The target is the transcriptional regulator MraZ from Bacillota.

Target sequence: MGEYKHNLDAKGRITLPSKFREKFDDTVIVARGFDGCLSVYTPQEWEKFYTKLQQMPITKKQTRAFVRMITSKATECEIDKMGRINIPPGLREQAHLEKNCSIVGSLNHVEIWDTNMWEDYYNQENEQFEEIAEEMDFTI

Starting minibinder sequence: HMSEAERQEEIRKTRAYLASLRADMQVLIAIARARGATPGPDGYREFNFLYTMYRLSSDVLEDLLQ

The two are predicted to dock like this:
């Protein structure tokens, strides 16, 4: 899927790249992502993800807070004729979205980031992947 | 709070969930290694979601085992 830069307009609308729109009908679910982004799902992919979250063991307060963080402000949004979605103000504030946004494909959804936050995150997380992968190999 | 039988069942469920997450992460690691070591942004974000759920569930297991 890749990475695209698009601007958030004064009304809180952002254009979804046409490559991503091929996977979407006219409705998406926008929810809080982890690490300070927003996630955009088809309704079908949202249901699959929500089911996986519901399977998490929730005996700890921190785990319940994680599930609530993602689900509590999930909002159904329409994609307009221009290919834009209007991001609710609360979600824009939670993701610290300013004018410059980066739209990143994930396997089963799309993420919307403030561009500066995405660049900071991406540089840090690349350093961790190999360390985590080696850790997973040794725990078998 | 929780009976010993309930605690043991939660331990079993949590271990099964962790095994499921680890298997999913290992598939993504194998794909990345076949393609040259690191996933692109797409695969990296999927791995990070799984790893976050794995960490939180590991904390639950650790607490249950005390």
């Amino acid at each position: 899927m890749g990475e695209y830069k698009h601007n958030l307009d004064a009304k809180g609308r952002i254009t979804l790249p046409s490559k991503f729109r091929e996977k979407f009908d006219d409705t998406v679910i926008v929810a809080r992502g982890f690490d300070g982004c927003l996630s955009v799902y088809t309704p079908q992919e949202w249901e699959k993800f929500y089911t996986k979250l519901q399977q998490m063991p929730i005996t700890k307060k921190q785990t319940r807070a994680f599930v609530r963080m993602i689900t509590s402000k999930a909002t159904e949004c329409e994609i307009d004729k221009m290919g834009r979605i209007n991001i609710p103000p609360g979600l824009r504030e939670q993701a610290h979205l300013e004018k410059n946004c980066s739209i990143v494909g994930s396997l089963n959804h799309v993420e919307i980031w403030d561009t500066n936050m995405w660049e900071d995150y991406y540089n840090q997380e690349n350093e961790q992947f190999e360390e985590i992968a080696e850790e997973m190999d040794f725990t078998i | 709070h929780m009976s010993e039988a309930e605690r043991q069942e939660e331990i079993r469920k949590t271990r099964a969930y962790l095994a499921s997450l680890r298997a999913d992460m290992q598939v993504l690691i194998a794909i990345a290694r076949a393609r040259g070591a690191t996933p692109g942004p797409d695969g990296y974000r999927e791995f990070n979601f799984l790893y976050t759920m794995y960490r939180l569930s590991s904390d639950v297991l650790e607490d249950l085992l005390q």

All structures and outcomes here are computed: each verdict rests on a predicted interface, not on an experiment.

## Design 1: position 44

The replacement p.Tyr44Met, in the binder's second helix, leaves predicted binding about unchanged. The tyrosine lies against target Glu125, Asn126 and Phe129 and hydrogen-bonds to the first two. Methionine cannot be placed reliably, so the contacts do not explain the tolerance. The starting sequence remains the working design.

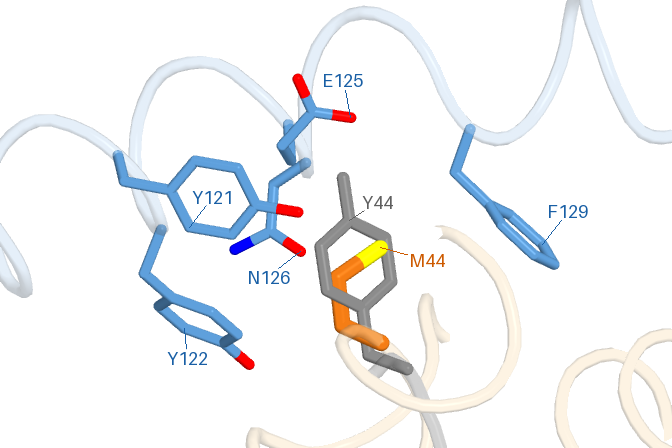
Binder p.Tyr44Met near target Glu125, Asn126 and Phe129, with the old side chain gray, the new one orange and target residues blue. Dashes in these pictures mark polar contacts in a single prediction; the description keeps to bonds found in a majority of the models.

## Design 2: positions 39 and 46

The pair p.Pro39Val/p.Glu46Ile ranks worse and is discarded. Pro39, in the binder's loop, originally touches target Phe129, and Glu46, in the second helix, touches target Leu107. Both new side chains are uncertainly positioned, and the loss cannot be assigned to either.

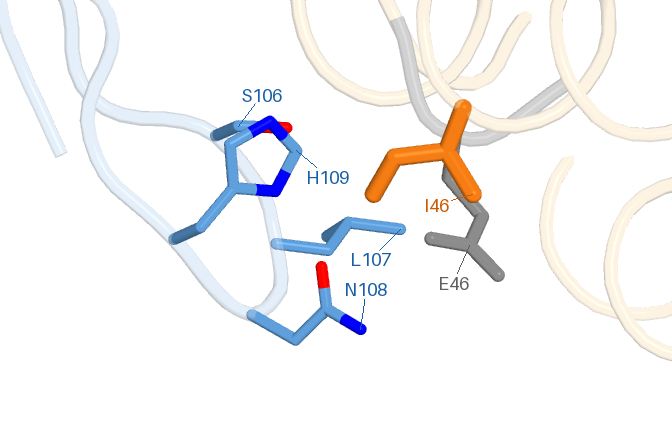
Binder p.Glu46Ile beside target Ser106, Leu107, Asn108 and His109.

## Design 3: positions 50 and 56

In the second helix, p.Leu50Phe/p.Leu56Pro is predicted to be tolerated, but brings no gain and is not kept. Binder residue 50 only grazes the target in either form. Leu56 contacts target Met56, Gln62 and Phe66, whereas proline retains only Met56. Proline also tends to disrupt helices, so the tolerance suggests a forgiving site.

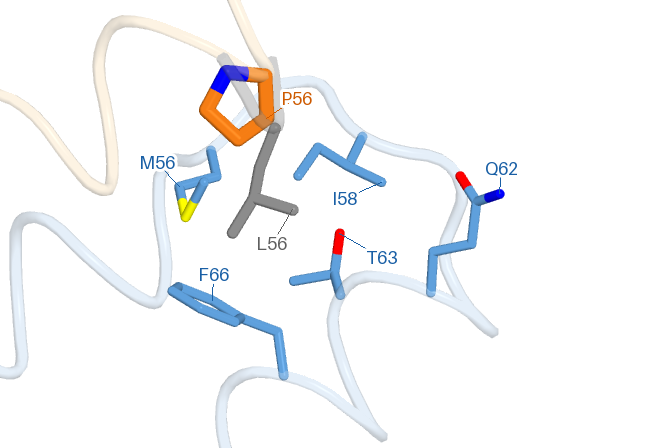
Binder p.Leu56Pro with target Met56, Gln62 and Phe66.

## Design 4: positions 49 and 53

With p.Phe49Val/p.Met53Ser, predicted binding is reduced, and the working design stands. In the second helix, binder Phe49 meets target Phe34, Phe49 and His109, while Met53 meets target Lys52 and Met56. Smaller side chains may leave this largely hydrophobic surface underfilled, although their modelled positions are too uncertain to show it.

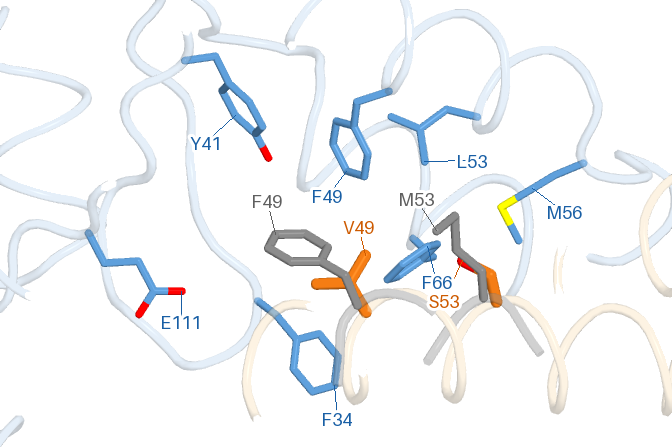
Binder p.Phe49Val/p.Met53Ser among target Phe34, Phe49, Met56 and Phe66.

## Design 5: positions 46 and 49

The variant p.Glu46Arg/p.Phe49Tyr is a poorer predicted binder and is set aside. The original residues touch target Leu107 and His109, respectively, and neither successor has a dependable pose. The reversed charge, the added hydroxyl or both may suit this target loop badly.

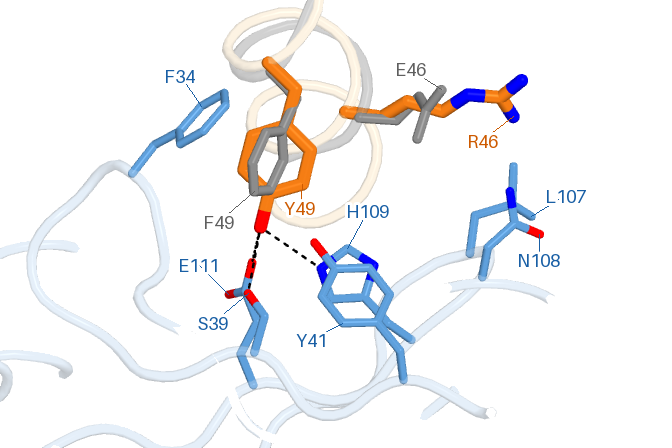
Binder p.Glu46Arg/p.Phe49Tyr near target Phe34, Leu107 and His109.

## Design 6: position 49

On its own, p.Phe49Gln gives a predicted gain and enters the working design. Glutamine keeps the contact with target Phe34, gives up that with target Phe49, and hydrogen-bonds to target His109, which the ring merely rested against. The site appears to reward a side chain that combines packing with a polar tip.

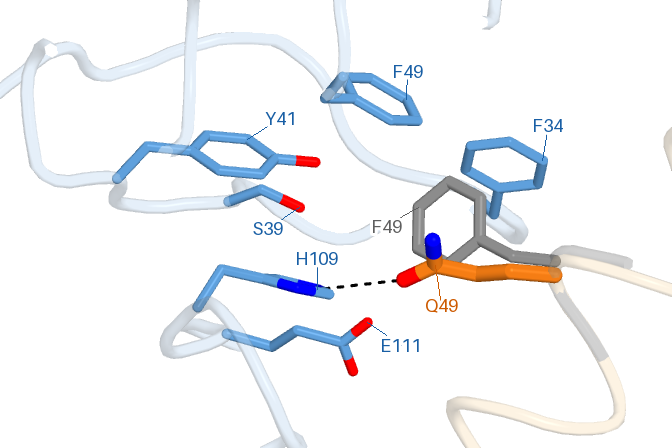
Binder p.Phe49Gln with target Phe34, Phe49 and His109.

## Design 7: positions 44 and 45

Introducing p.Tyr44Trp/p.Arg45His into the second helix causes a predicted loss, so neither is retained. Arg45 forms salt bridges with target Asp35 and Glu111 and hydrogen-bonds to target Tyr121 and the Phe34 backbone. The shorter, mostly neutral histidine reaches only Glu111. Tryptophan still touches target Phe129 but lacks the tyrosine's hydrogen bonds to the target backbone. Lost polar contacts at either position could account for the result.

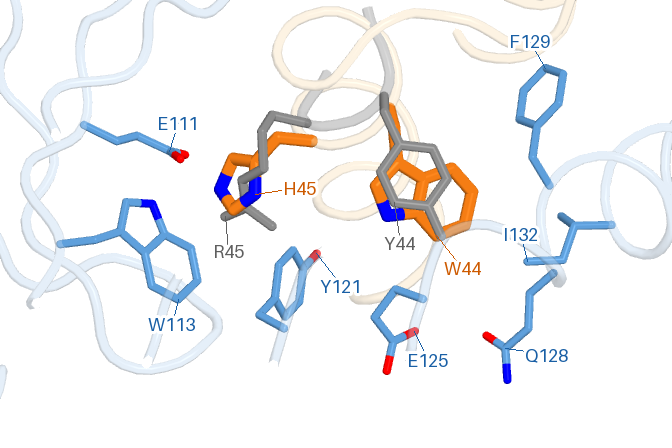
Binder p.Tyr44Trp/p.Arg45His near target Glu111, Tyr121, Glu125 and Phe129.

## Design 8: positions 17 and 22

The first-helix pair p.Tyr17Gln/p.Arg22Phe ranks far worse and is dropped. Tyr17 lies on target Gln55, Met56 and Pro57 and hydrogen-bonds to the Lys52 backbone, while Arg22 bonds to the backbone of target Met136. Neither new residue is placed with confidence, and removing either set of contacts may be responsible.

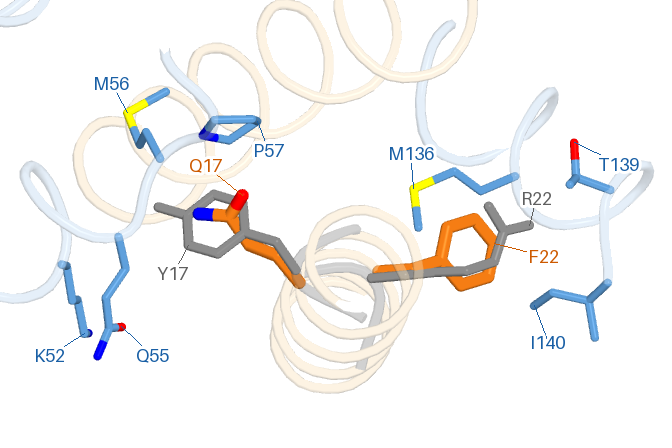
Binder p.Tyr17Gln/p.Arg22Phe with target Lys52, Pro57, Met136 and Ile140.

## Design 9: positions 49 and 60

Predicted binding is reduced by p.Gln49His/p.Val60Thr, which is not carried forward. Histidine stays against target Phe34 but hydrogen-bonds to target Glu111 instead of His109. Further along the second helix, threonine keeps valine's contact with target Lys60 and loses that with Pro57. Either the new bonding partner or the reduced packing could matter.

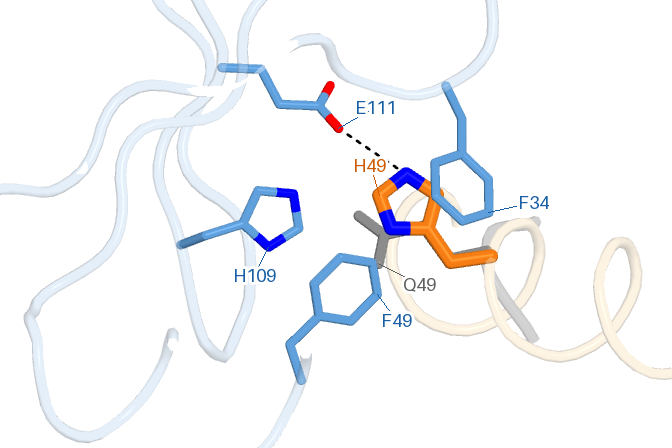
Binder p.Gln49His beside target Phe34, His109 and Glu111.

## Design 10: positions 44 and 60

The combination p.Tyr44Asn/p.Val60Tyr ranks worse, leaving the working design as it is. A small amide replaces the ring against target Tyr121 and Phe129, and a bulky ring replaces the valine beside target Pro57 and Lys60. A size mismatch is plausible at either site, but the new geometry is unresolved.

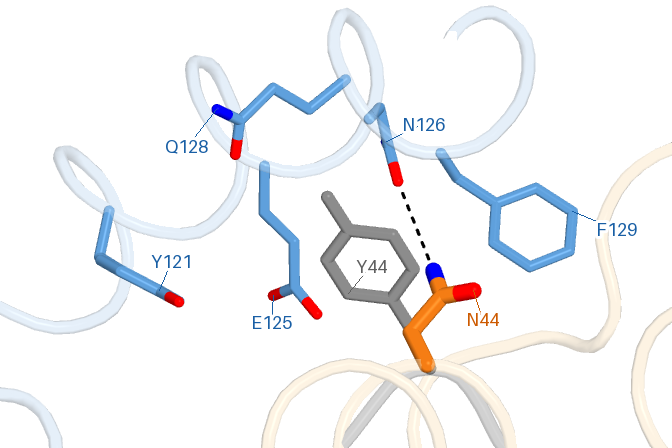
Binder p.Tyr44Asn near target Tyr121, Glu125 and Phe129.

## Design 11: positions 47 and 48

The second-helix variant p.Phe47Val/p.Asn48Met is a far better predicted binder and becomes the working design. Previously, Phe47 covers target Phe129 and Ile132, and Asn48 hydrogen-bonds to target Tyr121. Now valine keeps Phe129, while methionine trades that hydrogen bond for packing against target Gln128 and Ile132. A flexible, nonpolar side chain beside a compact one may fit this hydrophobic face of the target helix more closely, although their contributions cannot be separated.

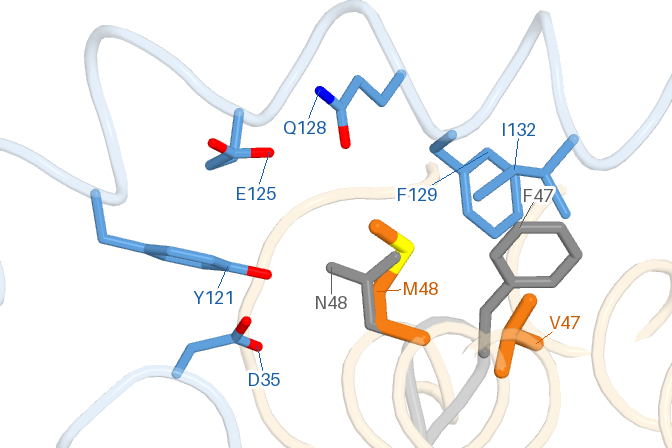
Binder p.Phe47Val/p.Asn48Met with target Tyr121, Gln128, Phe129 and Ile132.

## Design 12: position 17

A large predicted loss follows p.Tyr17Met, and tyrosine is kept. Methionine touches target Lys52, Gln55 and Met56, but loses both the packing against Pro57 and the hydrogen bond to the Lys52 backbone. Because the replacement is made alone, it identifies this first-helix position as sensitive.

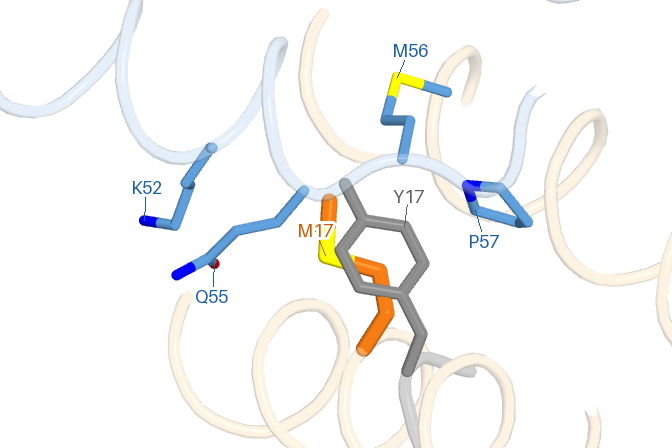
Binder p.Tyr17Met beside target Lys52, Gln55, Met56 and Pro57.

## Design 13: position 25

In the first helix, p.Met25Ile ranks about the same and is not adopted. Both side chains rest on target Met136, suggesting that either hydrophobic shape serves this contact.

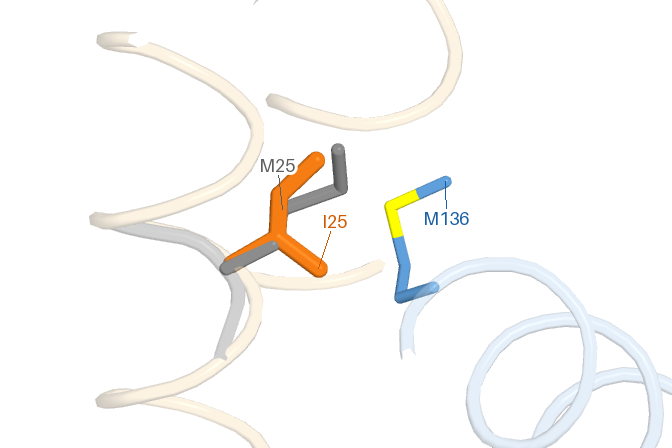
Binder p.Met25Ile next to target Met136.

## Design 14: positions 17 and 37

With p.Tyr17Phe/p.Ala37Leu, predicted binding is essentially unchanged, and the working design stands. In the loop, binder residue 37 exchanges target Phe129 for Met1. Phenylalanine, like methionine at position 17, lacks the hydrogen bond to target Lys52, but it preserves the contact with Pro57. The ring therefore seems more important than the hydroxyl, unless Leu37 is masking a loss.

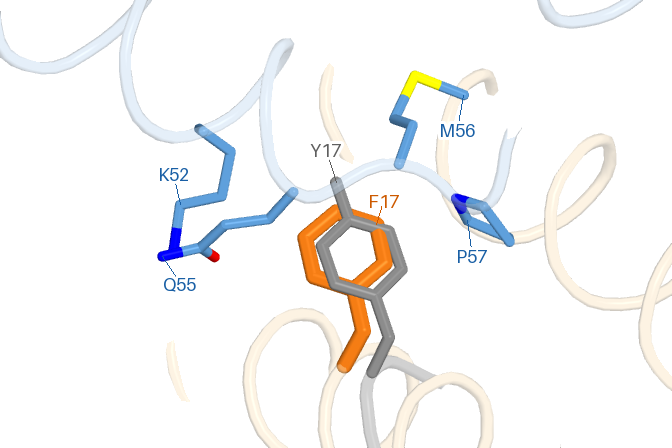
Binder p.Tyr17Phe with target Lys52, Gln55, Met56 and Pro57.

## Design 15: positions 49 and 56

The pair p.Gln49Phe/p.Leu56Ile is predicted to be highly damaging and is rejected. Phenylalanine touches target Phe34 and His109 without glutamine's hydrogen bond. Isoleucine keeps target Met56 and Phe66 and exchanges Gln62 for Thr63. Designs 3 and 6 make position 49 the likelier cause, though isoleucine may contribute.

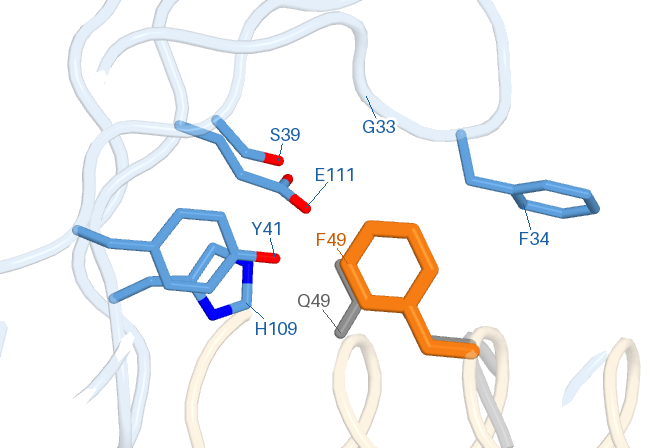
Binder p.Gln49Phe near target Phe34, Tyr41 and His109.

## Design 16: positions 46 and 49

Predicted binding is greatly reduced by p.Glu46Thr/p.Gln49Ala, and neither is kept. In the working design, Glu46 hydrogen-bonds to target Ser106 and His109 and to the backbone of Leu107 and Asn108. Threonine reaches only Ser106, and alanine touches target Phe34 without bonding to His109. Both replacements appear too short to hold this target loop as before.

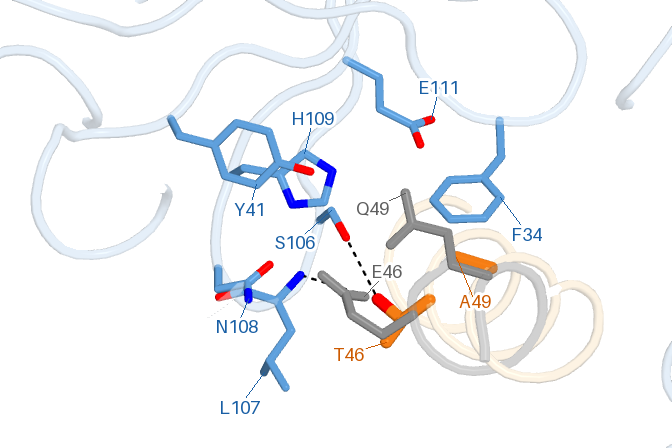
Binder p.Glu46Thr/p.Gln49Ala with target Phe34 and Ser106 through His109.

## Design 17: positions 40 and 41

In the binder's loop, p.Gly40Tyr/p.Pro41Ala improves predicted binding, and both join the working design. Glycine scarcely reaches the target, whereas tyrosine lies against target Gly2, Glu3, Trp118 and Tyr122 and hydrogen-bonds to Glu3 and Trp118. Alanine gives up proline's contact with target Met1. The gain could reflect the added contacts or a loop relieved of proline's constraint.

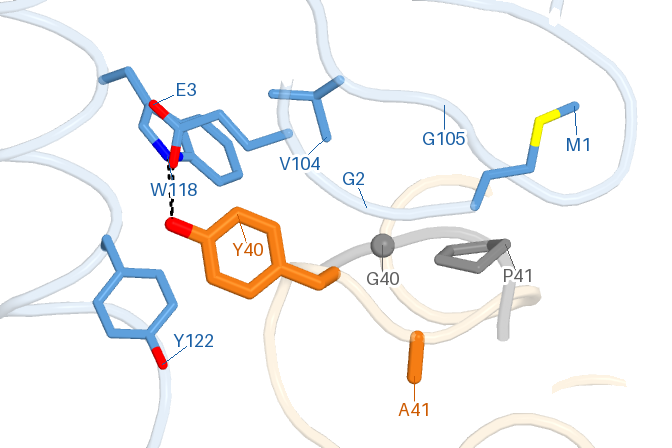
Binder p.Gly40Tyr/p.Pro41Ala near target Met1, Glu3, Trp118 and Tyr122.

## Design 18: positions 37 and 40

The loop variant p.Ala37Gly/p.Tyr40Gly ranks about level with the working design and does not displace it. Binder residue 37 loses target Phe129, and residue 40 loses its hydrogen bonds to target Glu3 and Trp118 along with nearly all its packing. New contacts elsewhere, including binder Thr38 against target Tyr122, may compensate. The gain in design 17 thus cannot simply be credited to tyrosine.

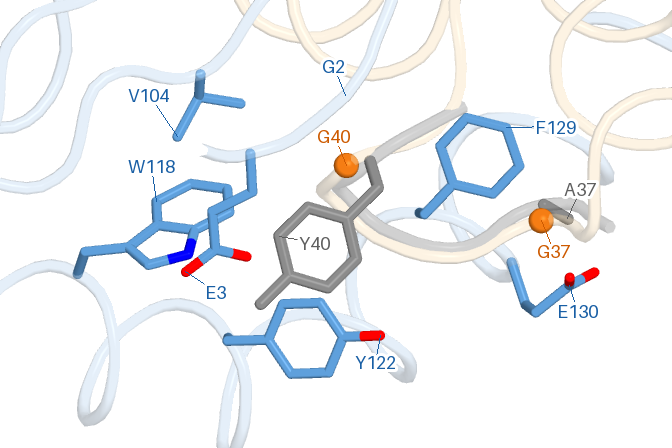
Binder p.Ala37Gly/p.Tyr40Gly with target Glu3, Trp118, Tyr122 and Phe129.

## What the predictions favor

Design 17 is the best overall and a far better predicted binder than the start. It carries p.Gly40Tyr/p.Pro41Ala/p.Phe47Val/p.Asn48Met/p.Phe49Gln.

Final sequence: HMSEAERQEEIRKTRAYLASLRADMQVLIAIARARGATPYADGYREVMQLYTMYRLSSDVLEDLLQ

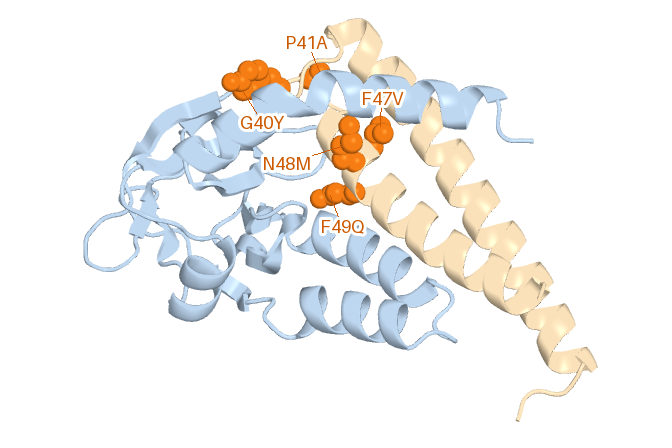
The final complex, with the target pale blue, the binder pale orange and side chains that differ from the start as orange spheres.

The predictions favor a binder with long polar side chains near the beginning of its second helix. Gln49, the only isolated improvement, packs against target Phe34 while bonding to His109. Glu46 engages the same target loop, and Arg45 pairs with target Asp35 and Glu111, though support for these two comes from paired replacements. Between them, the hydrophobic combination of Val47 and Met48 suits target Phe129 and Ile132. On the first helix, position 17 appears to need an aromatic ring against target Met56 and Pro57. In the loop, Tyr40 with Ala41 is favored, although the tyrosine seems dispensable.

Binder positions 25 and 37 tolerate the alternatives tried, and positions 44, 50 and 56 each accept at least one. The predictions argue against removing the ring at binder position 17, exchanging Gln49 for an aromatic or small nonpolar residue, and giving up the reach and charge of Arg45 or Glu46.